Researcher: The target is the small oxygenase component of salicylate 5-hydroxylase: MSTIPMVNFEIHMALSRLYADYALAVDSGQWDLWPEFFTEQCVYKLIPRENHERGFPLCTLSFTSKGMLKDRVYGIQETLYHDPYYQRHVVGAPVVRSVEGDRIHAEANYAVFRTKLDKASTVFNVGRYIDTIVLTPEGLKFAERLCVYDSEMIPNAIIYPI

The starting binder is a nanobody: QVQLQESGGGLVQPGGSLRLSCAASGFTSRIIDEYWVRQAPEKGLEWVSTIEIYEGEIYYKDSVKGRFTVSRDNAKNTLYLQMNSLKPEDAAQYYCATLVEEGYRLRDYRGQGTQVTVSS

The two are predicted to dock like this:
Amino acid sequence: MSTIPMVNFEIHMALSRLYADYALAVDSGQWDLWPEFFTEQCVYKLIPRENHERGFPLCTLSFTSKGMLKDRVYGIQETLYHDPYYQRHVVGAPVVRSVEGDRIHAEANYAVFRTKLDKASTVFNVGRYIDTIVLTPEGLKFAERLCVYDSEMIPNAIIYPI
Amino acid sequence: QVQLQESGGGLVQPGGSLRLSCAASGFTSRIIDEYWVRQAPEKGLEWVSTIEIYEGEIYYKDSVKGRFTVSRDNAKNTLYLQMNSLKPEDAAQYYCATLVEEGYRLRDYRGQGTQVTVSS
Repeated sequence: MSTIPMVNFEIHMALSRLYADYALAVDSGQWDLWPEFFTEQCVYKLIPRENHERGFPLCTLSFTSKGMLKDRVYGIQETLYHDPYYQRHVVGAPVVRSVEGDRIHAEANYAVFRTKLDKASTVFNVGRYIDTIVLTPEGLKFAERLCVYDSEMIPNAIIYPI
Repeated sequence: QVQLQESGGGLVQPGGSLRLSCAASGFTSRIIDEYWVRQAPEKGLEWVSTIEIYEGEIYYKDSVKGRFTVSRDNAKNTLYLQMNSLKPEDAAQYYCATLVEEGYRLRDYRGQGTQVTVSS
């Protein structure tokens, strides 16, 4: 398979929409939508940059199916948790690295800001997405999303999706 | 498994004070937040206060700000709620609760509670 990236206007626009819709859904607290951006068999992981670069398997959070994403949503919605905060994604334009059949490998930078009640907005999590996206009858969906974040220190609890 | 035991409830006159304690044990997973919640007769659970374990930030329901103080003794693994200037509307069963991250799941645990009664 060629390693030359294939980017056409229609695919690029669809990817841009996917990335924007994901961020807006998560940032507006539409938790039931989050798992639906993924295929049934999927991977979603939060990984410190150093672990990713060194090939270490340890992740901050690791989900290996849509069912596990739904379980996280249940926890967000149904526990006694009462430390609400707003988050806001700022996501760079996705860059297609390769296309293999119906799979698109893409990357994008991200920054997530957090605002707690009565507090100034702060930088919460900064890194890049390393994504595998597939075309399905329902549109583009993530088969894999790796959130590789730059901080080597474990931040405050990452409750909402990145 | 996390186990929580509240104590320190009792009968107090309006304007009085009580200190509630919550002794915790069985921590094998990452604790995110500890809470105080309360339940008056025939009412649902009402959030009172939260302490974030990692950053140490403390939040209060508006109706208790300035009267209630949360603190934690890390050596004893015990959460406290100092309640001053108690009012009849503060009468309730008080529970401590813990939000825990177990792998990819969020779970909460709650103790059995301790009763606070404020006589008029």

Where do they meet?

Modeller: Numbering runs sequentially along each chain, without an antibody scheme. The binder's CDR3 lies against a target helix carrying Asp71 and Arg72, while its acidic CDR2 faces the target's Arg114 and Lys116. Framework and CDR residues share the target loop from Thr79 to His82. Every structure and outcome here is computed, with no measured affinity behind it.

Researcher: What do R105Y and D108Y do together?

Modeller: In CDR3, Arg105 forms a salt bridge with target Asp71, while Asp108 touches target Thr79 and hydrogen-bonds to the Leu80 backbone. The result is a large predicted loss, so the parent sequence stays. No reliable pose emerges. Losing the salt bridge may matter, but neither substitution is isolated.

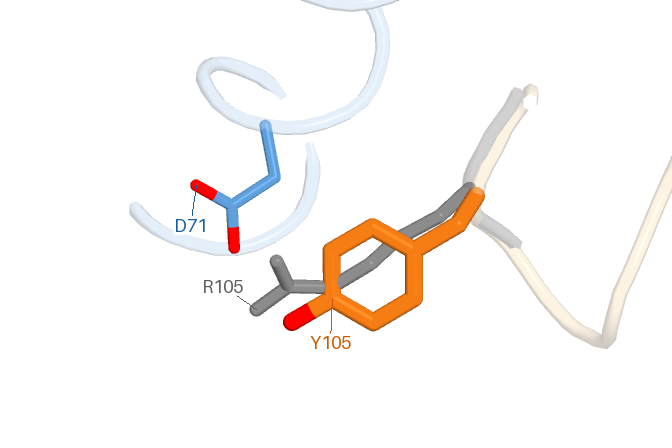
R105Y beside target Asp71, with the old side chain gray, the new one orange and target residues blue. Each close-up shows one of several predicted models, with close polar atoms joined by dashes; some don't hold up in repeat predictions, and the text doesn't count them.

Researcher: And I32L with E57D?

Modeller: Ile32 in CDR1 rests on target Ala157 and Ile159, and Glu57 in CDR2 pairs with target Lys116. Predicted affinity increases, and both substitutions enter the parent sequence. Leu32 keeps only Ala157, but Asp57 bridges target Lys116 and Lys119. That extra pairing may outweigh several lost contacts, including binder Tyr59's hydrogen bond to Lys116, though the credit cannot be divided.

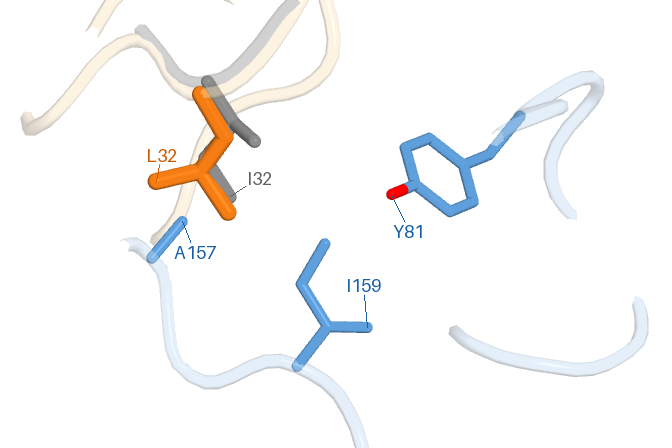
I32L near target Tyr81, Ala157 and Ile159.

Researcher: What about E55L and L106H?

Modeller: Glu55 in CDR2 forms salt bridges with target Arg114 and Lys116, and Leu106 in CDR3 lies against target Arg72, Gly75 and Ile76. This variant comes out far behind in the prediction, and its placement is uncertain. Plausibly both sites are mismatched, with leucine facing charges and polar histidine replacing hydrophobic packing.

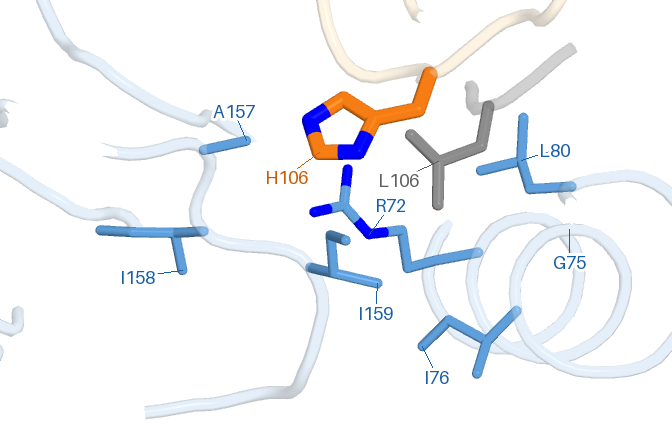
L106H among target Arg72, Gly75, Ile76 and Ile159.

Researcher: How do R30Y and Y54H fare?

Modeller: Arg30 in CDR1 and Tyr54 in CDR2 only graze the target stretch from Ile154 to Ala157. Predicted affinity is lower. Neither new residue holds a steady contact, and with so little there beforehand, the contacts do not readily explain the loss.

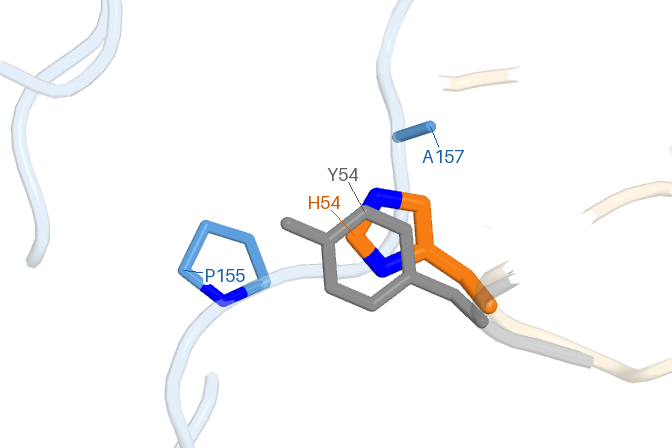
Y54H near target Pro155 and Ala157.

Researcher: What happens with Y104V?

Modeller: Tyr104 in CDR3 sits against target Phe63, Met68 and Asp71, hydrogen-bonding to Asp71 and, through its backbone, to Arg72. Predicted affinity is about unchanged, and the parent sequence keeps tyrosine. Valine gives up Asp71 but retains Phe63, Met68 and the backbone bond, suggesting that these supply most of the position's value.

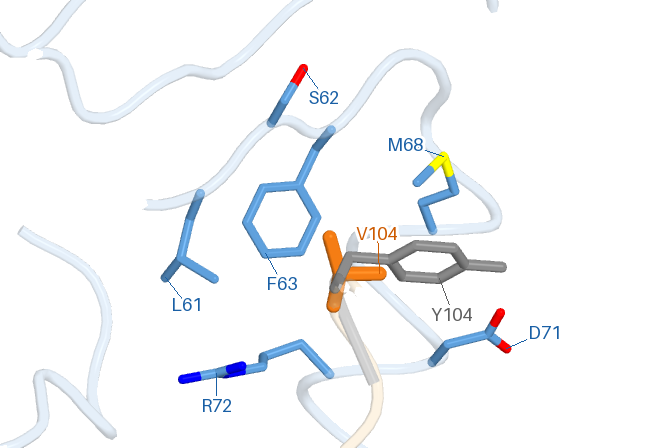
Y104V with target Phe63, Met68, Asp71 and Arg72.

Researcher: And D33I?

Modeller: Asp33 in CDR1 sits near another negative charge, target Asp83. The substitution brings a predicted loss. Ile33 lies against Asp83, and although binder Thr50 and Tyr59 gain contacts, Leu32 loses target Ala157. Relieving the repulsion may not repay the cost of putting a nonpolar group against a carboxylate.

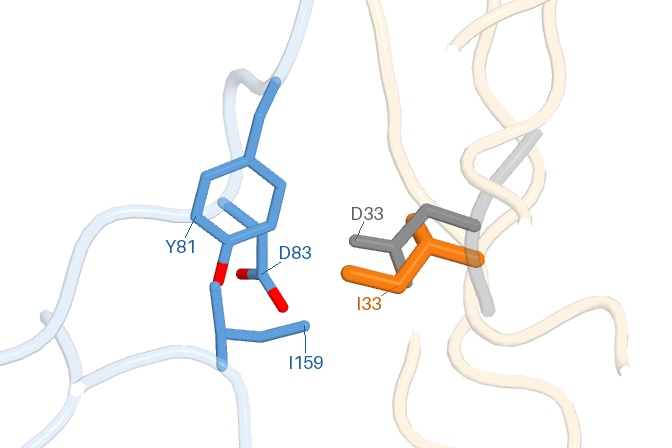
D33I near target Tyr81, Asp83 and Ile159.

Researcher: What does D108L do?

Modeller: Binder Asp108 touches target Thr79 and hydrogen-bonds to the Leu80 backbone. Leucine comes out ahead in the prediction and joins the parent sequence. It gives up that bond and packs against target Thr79 and Tyr81. This patch probably suits a nonpolar side chain, which avoids the cost of stripping water from a charge.

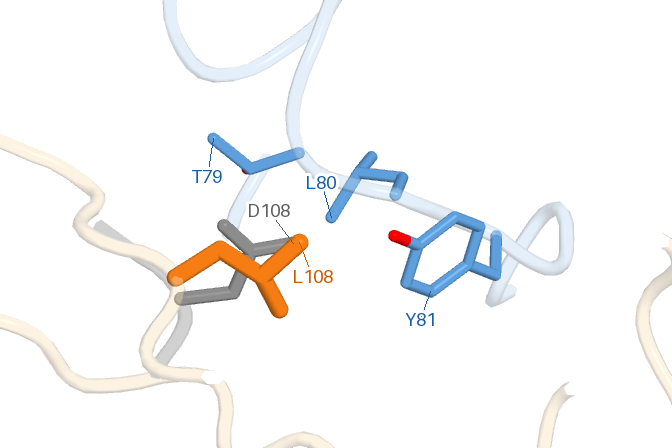
D108L beside target Thr79, Leu80 and Tyr81.

Researcher: How about R30F with Y35I?

Modeller: In CDR1, Arg30 skims the target loop around Asn156, and Tyr35 now rests on target Tyr81. Predicted affinity decreases sharply. Neither replacement keeps a steady hold on the target. Lost packing between the tyrosines is a plausible cause, though R30F may contribute.

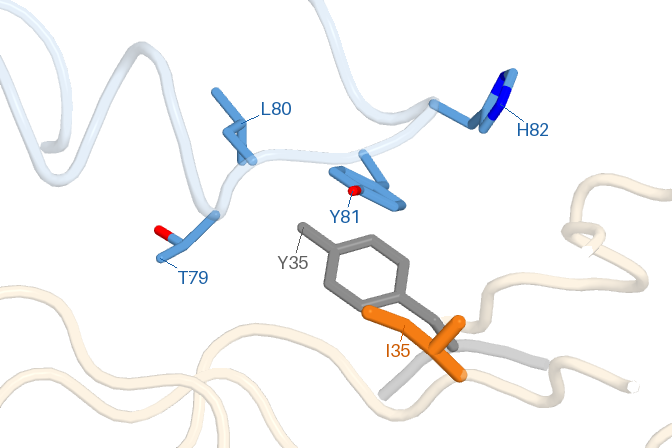
Y35I with target Thr79, Leu80, Tyr81 and His82.

Researcher: And Y35L alone?

Modeller: Binder Tyr35 again starts against target Tyr81. The variant falls behind in the prediction. Leu35 makes no lasting contact, and binder Val37 and Leu108 also lose Tyr81, so the ring at position 35 appears to support a whole packing cluster.

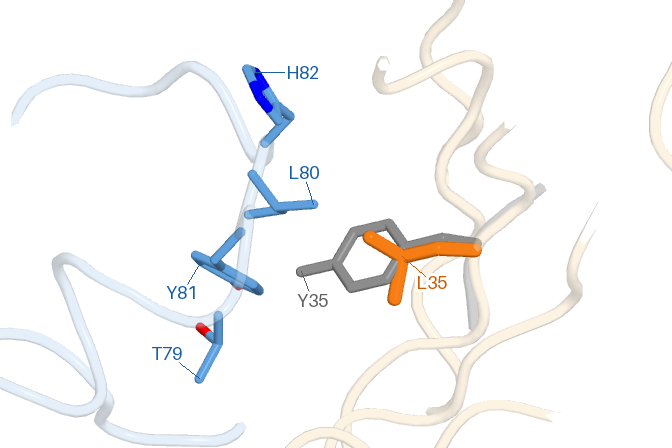
Y35L beside the target loop from Thr79 to His82.

Researcher: What about Y35P?

Modeller: This replaces the same binder ring next to target Tyr81, and predicted affinity is lower. Proline still touches Tyr81, while binder Glu55 loses its packing against target Asn156. Contact alone seems insufficient: proline offers less surface than tyrosine and may strain the backbone.

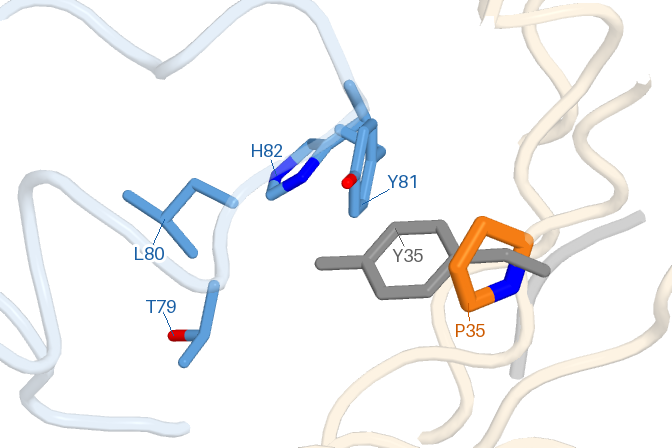
Y35P near target Leu80, Tyr81 and His82.

Researcher: What comes of E101R and L108N?

Modeller: In CDR3, Glu101 touches target Leu61 and pairs with Arg72, while Leu108 covers target Thr79 and Tyr81. The predicted loss is large. Arg101 hydrogen-bonds to the backbone of target Thr60, and Asn108 touches Tyr81 and bonds to its backbone. These bonds probably cannot replace a salt bridge and leucine's packing, though each substitution's share is unknown.

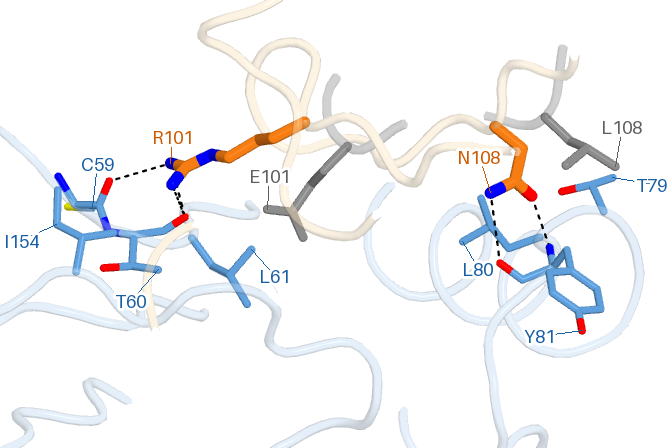
E101R and L108N with target Thr60, Leu61, Thr79 and Tyr81.

Researcher: And D33Y?

Modeller: In the current parent sequence, Asp33 has no stable target contact. There is a predicted gain, and tyrosine is carried forward. It reaches target Leu80, His82, Pro84 and Ile159. Binder Tyr35 also gains packing and a hydrogen bond with His82, and binder Leu106 regains Ile159. The ring seems to span a largely nonpolar surface that isoleucine did not engage.

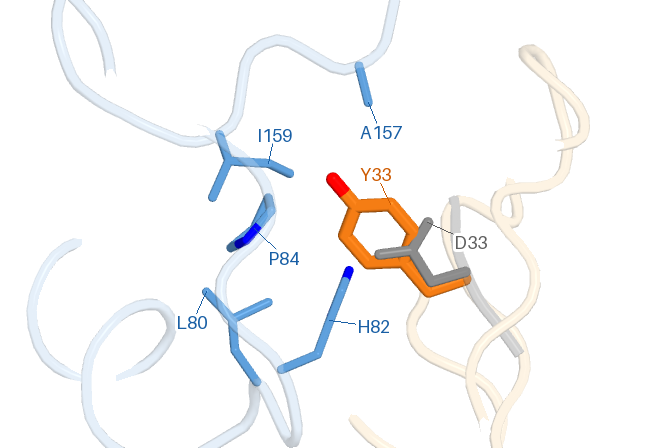
D33Y among target Leu80, His82, Pro84 and Ile159.

Researcher: How does E52Q fare?

Modeller: Glu52 in CDR2 forms a salt bridge with target Lys116. Predicted affinity decreases. Gln52 keeps a hydrogen bond to the lysine, while binder Tyr33 and Tyr35 lose target His82, which instead bonds to binder Thr50. Since glutamine is similar in size, the charge probably matters, perhaps along with the arrangement around His82.

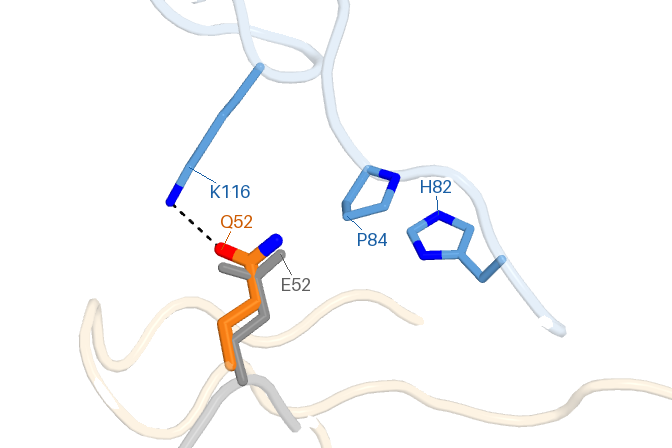
E52Q with target His82, Pro84 and Lys116.

Researcher: What about Y33R?

Modeller: Binder Tyr33 contacts target Leu80, His82, Pro84 and Ile159. Arginine comes out behind in the prediction. It forms a salt bridge with target Asp83 but approaches the positive Arg114, and binder Tyr35 loses its hydrogen bonds to target Tyr81 and His82. Aromatic packing apparently serves better than a charge in these mixed surroundings.

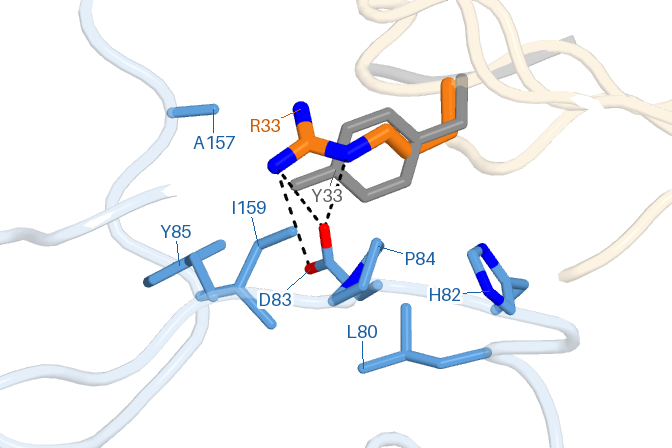
Y33R near target Leu80, His82, Asp83 and Pro84.

Researcher: And L108D?

Modeller: Binder Leu108 lies on target Thr79 and Tyr81. Restoring aspartate gives a predicted loss. Asp108 touches Thr79 and Leu80 and recovers the bond to the Leu80 backbone, but leaves Tyr81. Binder Tyr33 also shifts from target Leu80, His82 and Pro84 toward Tyr81 and Asp83. This again suggests that nonpolar packing at position 108 outweighs the hydrogen bond.

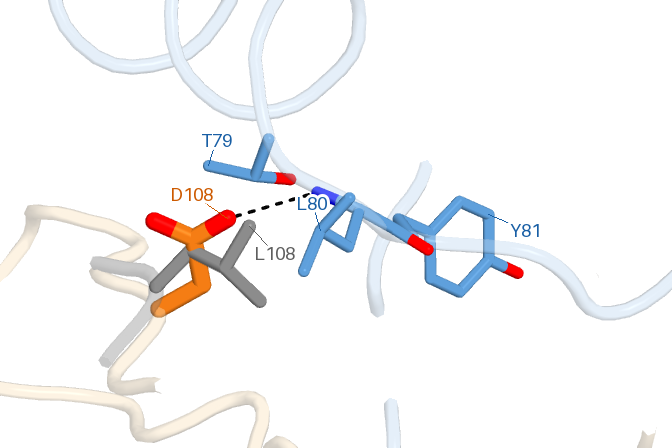
L108D beside target Thr79, Leu80 and Tyr81.

Researcher: Which design is best overall?

Modeller: The one carrying I32L, D33Y, E57D and D108L. Its predicted affinity is far higher than the starting design's, and its interface is modelled with confidence: QVQLQESGGGLVQPGGSLRLSCAASGFTSRILYEYWVRQAPEKGLEWVSTIEIYEGDIYYKDSVKGRFTVSRDNAKNTLYLQMNSLKPEDAAQYYCATLVEEGYRLRLYRGQGTQVTVSS

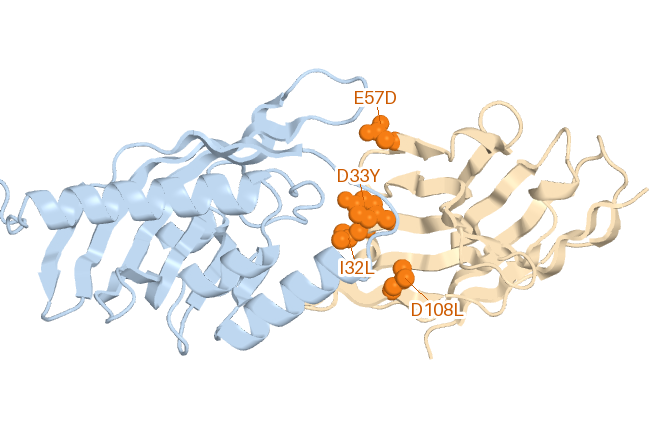
The whole complex, with the target pale blue, the binder pale orange and side chains that differ from the start as orange spheres.

Researcher: What does this target want from a binder?

Modeller: The predictions favor acidic binder residues at 52, 55 and 57, facing target Arg114, Lys116 and Lys119. Along the target loop from Thr79 to Pro84, they favor tyrosines at binder positions 33 and 35 and leucine at 108, with framework Val37 and Trp47 also meeting target Tyr81.

At the helix, they favor keeping binder Glu101 opposite target Arg72, Arg105 opposite target Asp71, and Leu106 against target Gly75 and Ile76, although those positions change only in paired substitutions. Binder position 104 accepts either tyrosine or valine against target Phe63 and Met68.

They disfavor neutralizing or reversing the paired charges, replacing the ring at 35 with a smaller side chain, putting isoleucine or a charge at 33, and trading nonpolar packing at 108 for a hydrogen bond.